# Antibody Fv variants against a pyridine nucleotide-disulphide oxidoreductase dimerisation domain-containing protein from Actinomycetes

Target sequence: MFTTPELGRVGLSETEALHAGYGIRIATMPVSAIPRARTVGQLDGAWKAVVERGTDRILGAALHGRGSSEVIAVIHMAMLGDVPYQQLRDAVITHPTMAEGLQLLFSDAFLAP

Starting Fv, with heavy (HC) and light (LC) chains each numbered sequentially: VH: QVQLVQSGAEVKKPGSSVKVSCKASGGTFSTSTFSWVRQAPGQGLEWMGWILVSTGTTNYAQKFQGRVIITADESSNTAYMELNSLKSEDTAVYYCAKYEFPDEEVTPDSSIAIMNIWGQGTMVTVSS VL: DIVLTQTPLSLPVSLGDQASISCRSSQSLLLDNGINYLHWYLQKPGQSPKLLIYKASNRLSGVPDRFSGSGSGTDFTLKISRVEAEDLGVYFCSQNAPGGRYTFGAGTKLELK

The predicted pose of the binder on its target:
Amino acid sequence: MFTTPELGRVGLSETEALHAGYGIRIATMPVSAIPRARTVGQLDGAWKAVVERGTDRILGAALHGRGSSEVIAVIHMAMLGDVPYQQLRDAVITHPTMAEGLQLLFSDAFLAP
Amino acid sequence: QVQLVQSGAEVKKPGSSVKVSCKASGGTFSTSTFSWVRQAPGQGLEWMGWILVSTGTTNYAQKFQGRVIITADESSNTAYMELNSLKSEDTAVYYCAKYEFPDEEVTPDSSIAIMNIWGQGTMVTVSS
Amino acid sequence: DIVLTQTPLSLPVSLGDQASISCRSSQSLLLDNGINYLHWYLQKPGQSPKLLIYKASNRLSGVPDRFSGSGSGTDFTLKISRVEAEDLGVYFCSQNAPGGRYTFGAGTKLELK
Repeated sequence: MFTTPELGRVGLSETEALHAGYGIRIATMPVSAIPRARTVGQLDGAWKAVVERGTDRILGAALHGRGSSEVIAVIHMAMLGDVPYQQLRDAVITHPTMAEGLQLLFSDAFLAP
Repeated sequence: QVQLVQSGAEVKKPGSSVKVSCKASGGTFSTSTFSWVRQAPGQGLEWMGWILVSTGTTNYAQKFQGRVIITADESSNTAYMELNSLKSEDTAVYYCAKYEFPDEEVTPDSSIAIMNIWGQGTMVTVSS
Repeated sequence: DIVLTQTPLSLPVSLGDQASISCRSSQSLLLDNGINYLHWYLQKPGQSPKLLIYKASNRLSGVPDRFSGSGSGTDFTLKISRVEAEDLGVYFCSQNAPGGRYTFGAGTKLELK
């Protein structure tokens, strides 16, 4: 049985951030890279985030897939606190959860140079 | 060709507010970012803030946080800057400027938006 | 805020002279994409500022090749190989590297001796 995956959004899109004059890096990751998604067999979707060069703060994100409406709150709180992306990358997030995918999203594997 | 035409000069008393307009013609308004920059007589340039029209997102210089309000009206292609609680040291020429991309390709790894298109400036004089 | 310190504040010249204007930043403007977020403007008397150089060394279309920008990180230079009367005015460096916030140097007035 297929359902439409959740979508969570916060902040600026890639295009919006570029138009505001930011230097940016883009993180893009398929949901299938997340261990919890593989365990429950819900592999549809992708996560995208926009990181500001120089400050490493998160300017925005769009998460499509299982649990995205809950996981986006973690990014939202990081943005309110001006938390650099490395703290999400390096956090010890409970395994297995969808939120642990934030460690992967902001890793060198998915955050473009 | 893109043009920015600003409202006329104003004389204000201390403690009042001023709202300067910047009408854009040509180009795309809704995806644009507009900055406000002021220049006191005989002084340098001082960036006040910008607005991204499509989202209404603003970014203000710390010095003006709490006193400046930057807005945009898509129906009239006009950006506005309002400065409250005016003091004599707010006497300046106020410029609006539109961000442009000088590079042919806009990409996350190479793009930059710069203030390439400027309005003519609006003199605001604050005196008792 | 990033402070830009320009030297000299006044630069008297004769027409035909070579001119050199320095801009020093309190923080590096070279981001991890290899780009310096440092720009040069000229404001002629009674006019709005006009962009000359962006990303430290790129001349805007229509700017004469006697203008050149150089430098990286914290130290930047604008050179005019042979000053003409139309070059007189105030030169500002500007940055927009971190935080999406612009700052300007105090300006260098290029004026006749």

All structures are models, and every statement about binding is a prediction drawn from scoring the modelled interface, not a measurement.

## HC T33S with LC G100Y

HC T33, in CDR-H1, hydrogen-bonds to the backbone of target H19 and rests against A20. LC G100, in CDR-L3, grazes target Y22 and E52.

The variant is far inferior by the score, and the starting design remains the incumbent. No reliable pose emerges. Tyrosine may be too large for the glycine site, and serine lacks threonine's methyl group, but the two effects cannot be separated.

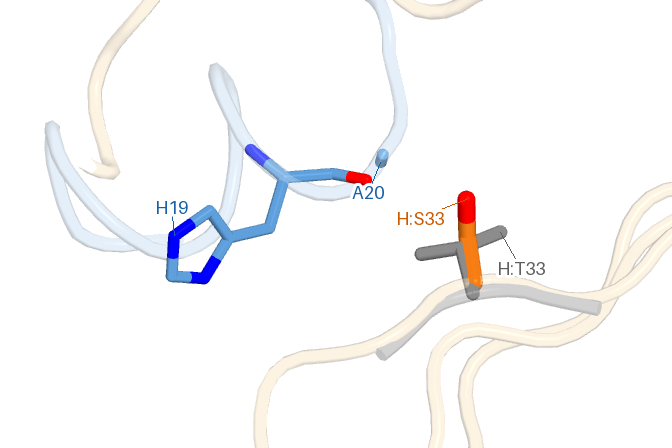
HC T33S overlaid on the incumbent's pose near target H19 and A20, with the old side chain gray, the new one orange and target residues blue. Here and below, any dashes link polar atoms that lie close in one sampled model; a bond that most other predictions lack is treated as absent in the text.

## LC G100S

LC G100 has no side chain and lies at the edge of target Y22 and E52.

Computed binding goes up, and the variant becomes the incumbent. S100 hydrogen-bonds to the backbone of target A20 and lies against Y22. A small hydroxyl side chain probably reaches the main chain without crowding its neighbours.

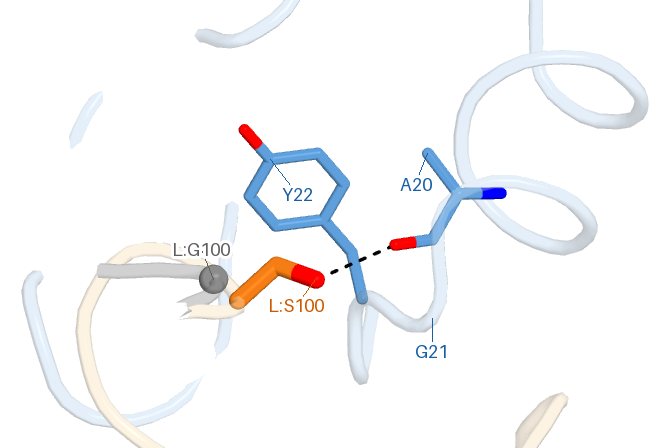
LC G100S with target A20, G21 and Y22.

## HC Y99R/S111R with LC N33G

In CDR-H3, HC Y99 covers target A20 and G21, while HC S111 brushes L18 and Y22. LC N33, in CDR-L1, leans on target R53.

The predicted loss is large, and the incumbent stays. The complex cannot be modelled with confidence. Two long, charged side chains may suit this largely uncharged patch poorly, and glycine leaves no side chain to meet R53.

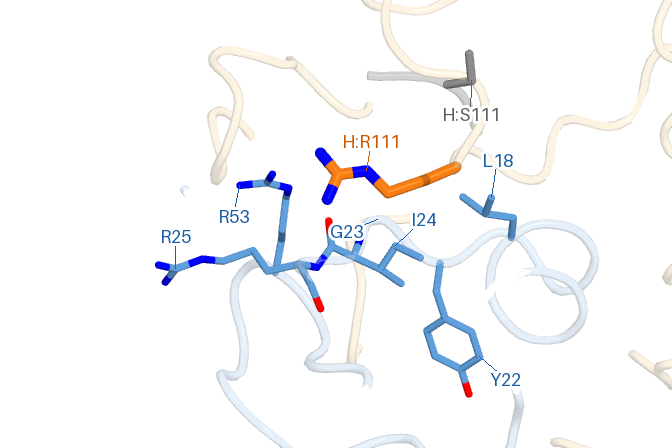
HC S111R overlaid on the incumbent's pose, with target L18, Y22, G23, I24, R25 and R53.

## HC T33R with LC G99F/S100G

HC T33 and LC S100 hydrogen-bond to the target backbone at H19 and A20, respectively. LC G99 bonds to target E52 through its own backbone.

The modelled interface deteriorates sharply, so nothing is carried forward. The binder has no dependable placement. Replacing both hydroxyl side chains while adding bulk at two sites is a plausible cause.

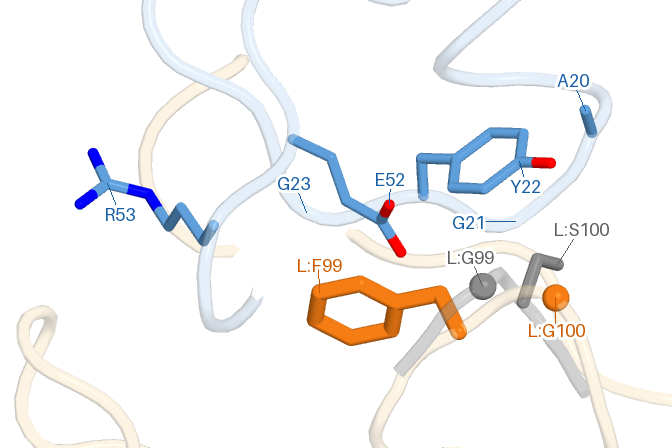
LC G99F/S100G with target A20, G21, Y22, G23, E52 and R53.

## HC F101L

HC F101, in CDR-H3, lies against L18 and H19 on a target helix.

Computed binding drops steeply, and the incumbent is kept. Leucine still meets both residues, but the pose shifts. HC A113 gains contact with target G21, including a backbone hydrogen bond, while HC T33 loses its bond to H19, and both T33 and HC W50 leave A20. The flat aromatic ring probably helps seat the helix for these other contacts.

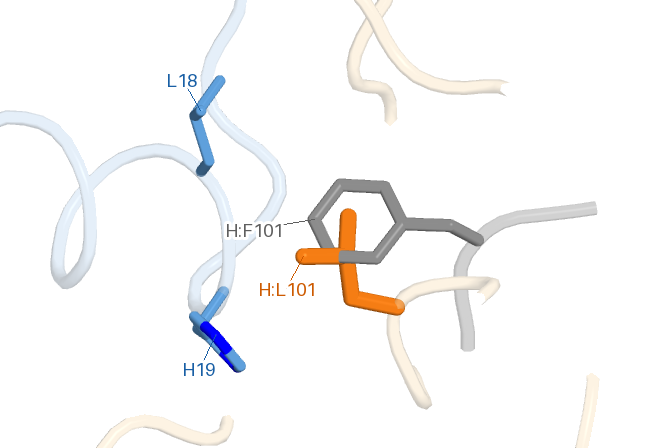
HC F101L with target L18 and H19.

## HC Y99L/S111A with LC G99R

HC Y99 sits against target A20 and G21, and HC S111 is marginally in contact with L18 and Y22. LC G99 offers a backbone hydrogen bond to target E52.

This variant is superior by the score and takes over as the incumbent. LC R99 keeps the E52 bond and forms a salt bridge with target D82, although it also lies against the like-charged R57. HC L99 and A111 touch the target only lightly. The salt bridge is a likely contributor, but no mutation is tested alone.

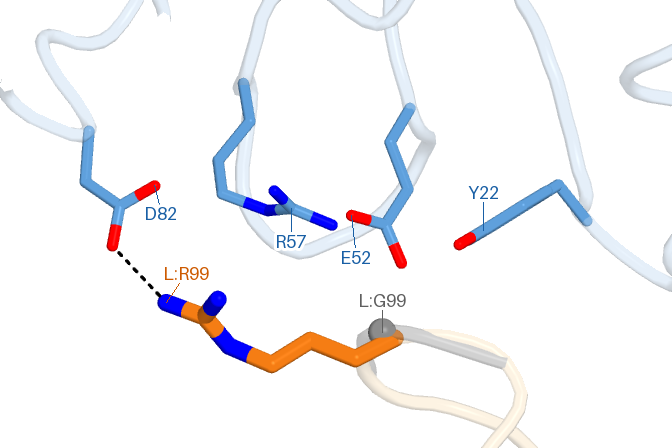
LC G99R with target Y22, E52, R57 and D82.

## HC T57R/L99A

HC T57, in CDR-H2, grazes target L12. HC L99 skims H19, A20 and G21.

The result is a predicted loss, and neither mutation is retained. HC R57 meets target L12 and hydrogen-bonds to Y22, while HC A99 keeps only a faint contact with H19. The pose shifts: HC W50 loses Y22, and HC T33 leaves A20 and bonds differently to H19. The new contacts apparently fail to repay this rearrangement.

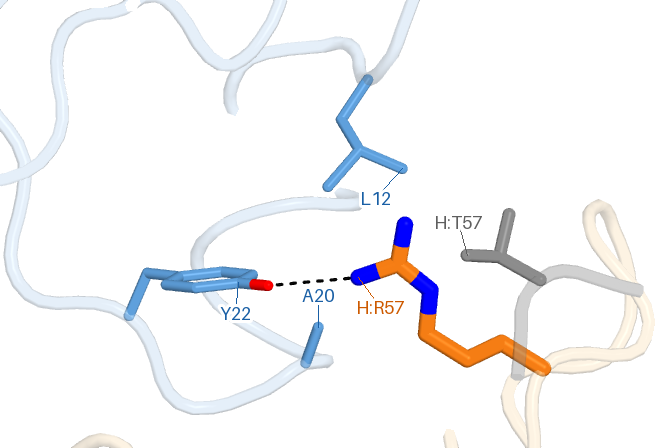
HC T57R with target L12, A20 and Y22.

## HC F101I with LC L31M/S100H

HC F101 contacts target L18 and H19, and LC L31 rests on R53. LC S100 bonds to the A20 backbone and touches Y22.

By the score the variant is much inferior, leaving the incumbent in place. HC I101 retains only L18, and neither LC M31 nor H100 holds a stable contact. In the shifted pose, HC S54 gains a hydrogen bond to target E16, but HC W50 loses Y22 and HC T55 loses E16. The shift recalls HC F101L, though the LC mutations may also contribute.

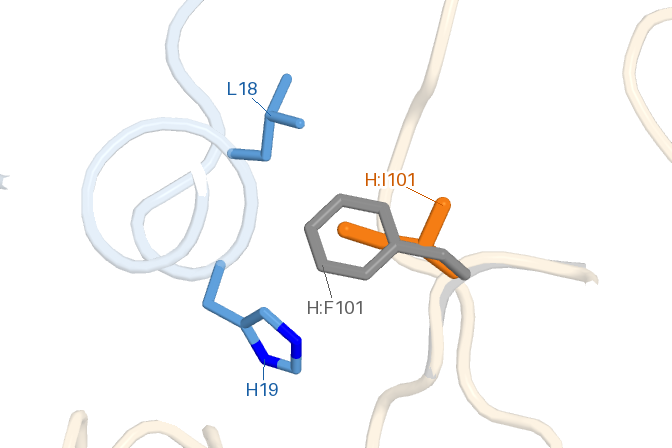
HC F101I with target L18 and H19, the earlier binder overlaid on the new pose.

## HC A113I

HC A113, in CDR-H3, sets its methyl group against target H19.

Computed binding falls heavily, and the mutation is discarded. Modelling yields no trustworthy pose. The space beside the end of the target helix is probably too tight for a larger, β-branched side chain.

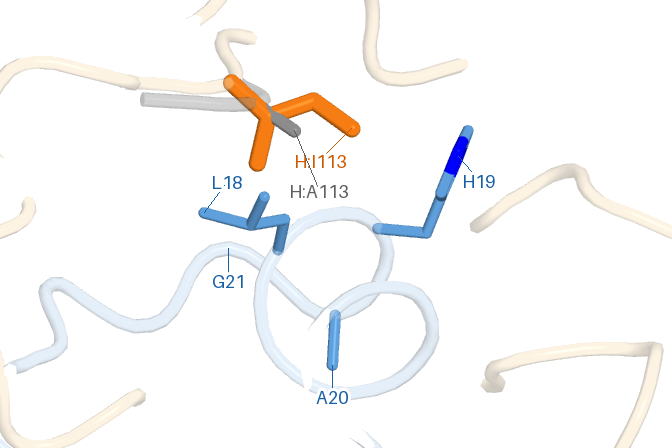
HC A113I with target L18, H19, A20 and G21.

## HC S54Y

HC S54, in CDR-H2, makes only glancing contact with target E16.

A large predicted loss follows, and the incumbent stands. The variant settles into no convincing pose. The slight original contact does not explain this, although a bulky ring might disturb the loop or crowd the helix.

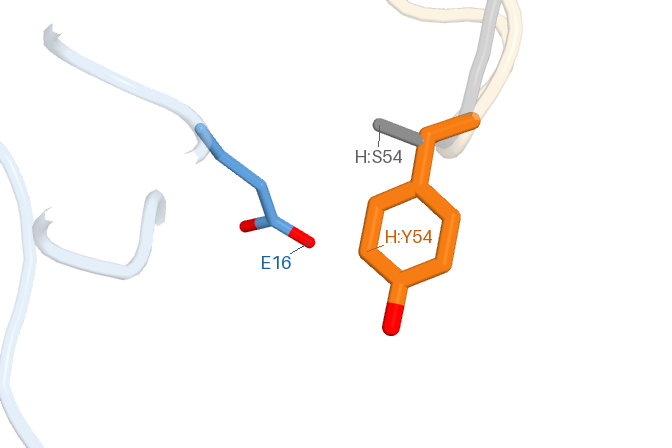
HC S54Y overlaid on the incumbent's pose beside target E16.

## HC L99Y with LC D32W

HC L99 lightly touches target H19, A20 and G21. LC D32 forms a salt bridge with target R53 and lies near the like-charged D56.

The modelled interface deteriorates severely, with no change of incumbent. The binding mode becomes uncertain. Earlier incumbents tolerate HC Y99, so suspicion falls mainly on tryptophan, which adds bulk and cannot form the salt bridge.

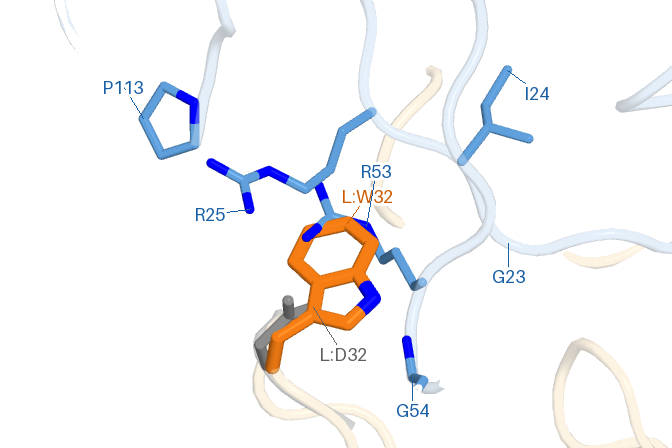
LC D32W overlaid on the incumbent's pose, with target G23, I24, R25, R53, G54 and P113.

## HC N59Y/F101R

HC N59 brushes target Y22, and HC F101 lies across L18 and H19.

The variant is markedly inferior by the score and is dropped. No credible pose is found. A flexible, charged arginine seems a poor substitute for the phenyl ring, consistent with the other mutations at HC 101, but the added tyrosine may share responsibility.

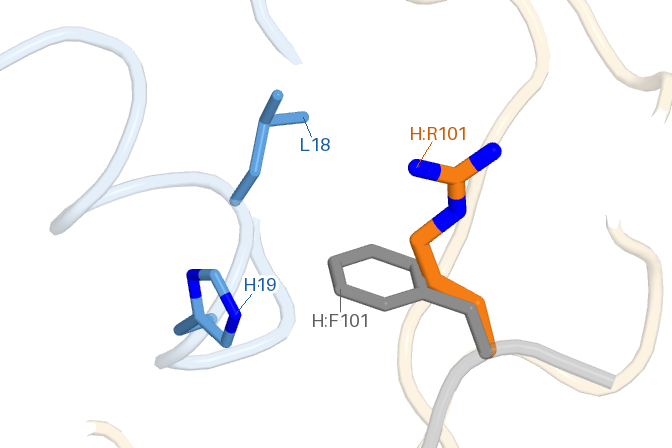
HC F101R overlaid on the incumbent's pose near target L18 and H19.

## HC T33S/N59S with LC R99L

HC T33 engages target H19 and A20, and HC N59 grazes Y22. LC R99 bonds to target E52, pairs with D82 and lies against R57.

Computed binding goes far down, so the incumbent persists. HC S33 loses the hydrogen bond and only skims H19 and A20, while S59 has no lasting contact. LC L99 keeps the backbone bond to E52 and meets T55, but cannot pair with D82. Losing two polar anchors probably outweighs relief from repulsion by R57.

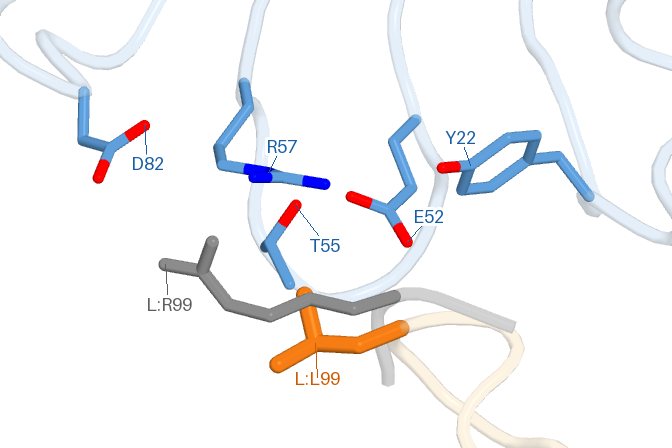
LC R99L with target Y22, E52, T55, R57 and D82.

## HC P108H with LC P98Q

In the incumbent, HC P108 of CDR-H3 contacts target E14. LC P98, in CDR-L3, is on the fringe of target E52 and T55.

The modelled interface improves, and both mutations pass into the new incumbent. HC H108 lies against target strand residue I26, and LC Q98 against T55. LC R99 no longer presses on target R57, though their charges remain close. Longer side chains, or loops freed of proline, may allow a closer fit; neither mutation can be credited separately.

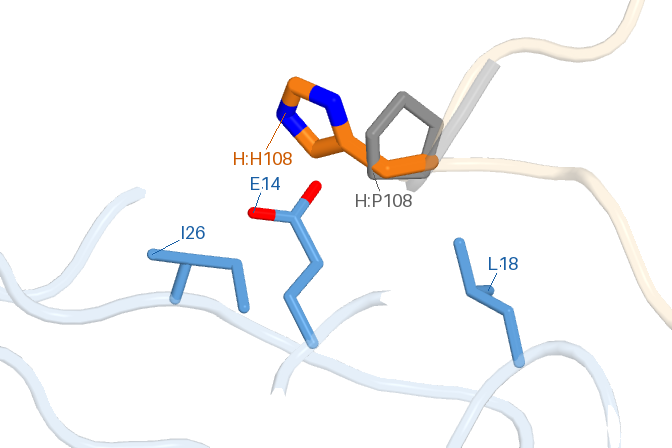
HC P108H with target E14, L18 and I26.

## HC I112T with LC R99A

HC I112 has no persistent target contact. LC R99 bonds through its backbone to target E52 and forms the D82 salt bridge, near R57.

The outcome is a predicted loss, and the incumbent holds. LC A99 preserves only the E52 bond, and HC T112 grazes target G21. LC N96 gains a hydrogen bond to the G21 backbone, but LC Y37 loses G23 and LC Q98 loses T55. As with LC R99L, the missing salt bridge is a plausible cause.

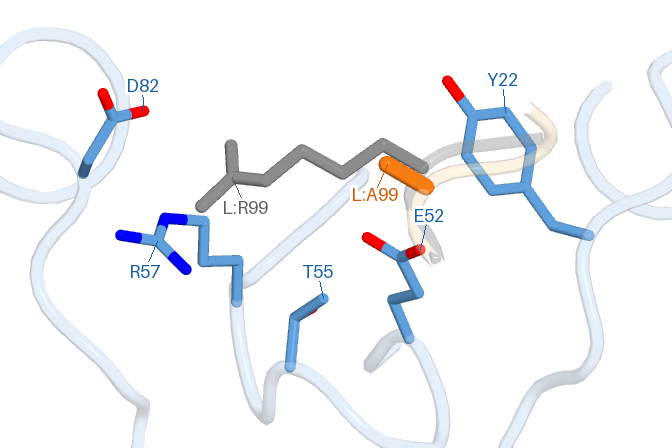
LC R99A with target Y22, E52, T55, R57 and D82.

## HC A113G with LC L31Y/Q98L

HC A113 contacts target H19, LC L31 contacts R53, and LC Q98 contacts T55.

Computed binding declines greatly, and the variant is set aside. HC G113 loses H19 and merely brushes L18 and G21. LC Y31 spans target R53 and G54, LC L98 touches E52, G54 and T55 only weakly, and LC R99 again presses on R57. Looser contact at H19 and T55 may outweigh the tyrosine's wider reach.

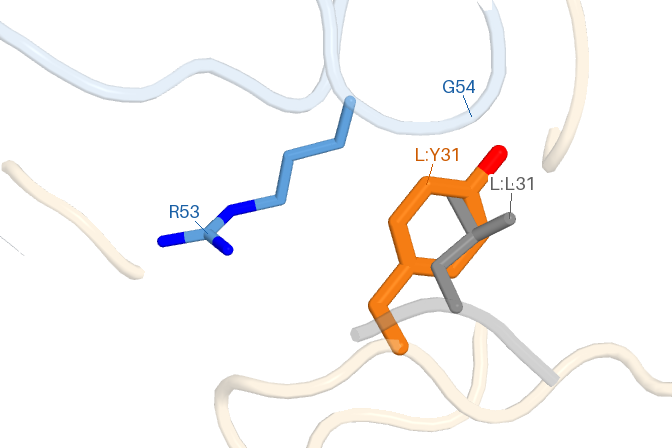
LC L31Y with target R53 and G54.

## The final design and the target's preferences

The best design overall carries HC Y99L/P108H/S111A and LC P98Q/G99R/G100S. It is far superior to the starting design by the score, and its interface is modelled with confidence.

Final sequence: VH: QVQLVQSGAEVKKPGSSVKVSCKASGGTFSTSTFSWVRQAPGQGLEWMGWILVSTGTTNYAQKFQGRVIITADESSNTAYMELNSLKSEDTAVYYCAKLEFPDEEVTHDSAIAIMNIWGQGTMVTVSS VL: DIVLTQTPLSLPVSLGDQASISCRSSQSLLLDNGINYLHWYLQKPGQSPKLLIYKASNRLSGVPDRFSGSGSGTDFTLKISRVEAEDLGVYFCSQNAQRSRYTFGAGTKLELK

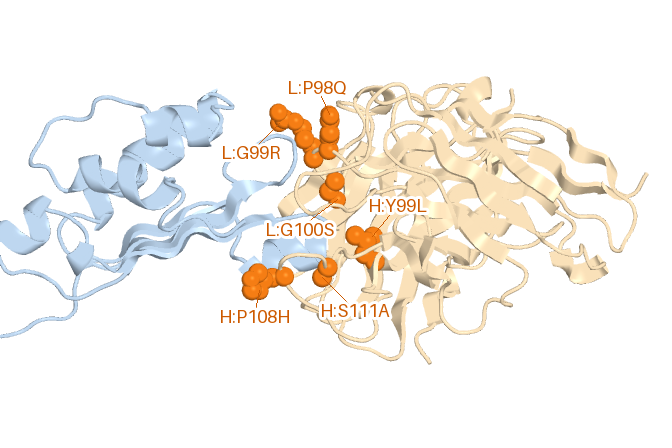
The final complex, with the target pale blue, the binder pale orange and side chains that differ from the start as orange spheres.

At the target helix and adjoining loop, from E16 to G23, the predictions favor close shape matching and hydrogen bonds to the backbone. Single mutations give the clearest evidence: an aromatic ring at HC 101 against L18 and H19, a small alanine at HC 113 against H19, and serine at LC 100 for A20 and Y22. Threonine at HC 33 also appears preferred, though it is only changed in combination. HC W50, L52 and T55 and LC Y37 support this surface but are never mutated.

At the charged patch, the predictions favor complementary partners: aspartate at LC 32 for target R53, flanked by LC L31 and N33, and arginine at LC 99 for target D82, despite nearby R57. HC H108 and LC Q98 add contacts with target I26 and T55. These preferences all rest on combined mutations.

The changes to avoid are extra bulk at HC 54 or 113, loss of the HC 101 ring and, less certainly, large side chains at LC 100 or removal of either salt bridge. In these models, a new contact offers little when it comes with a pose shift that loosens the existing hold on A20 and Y22.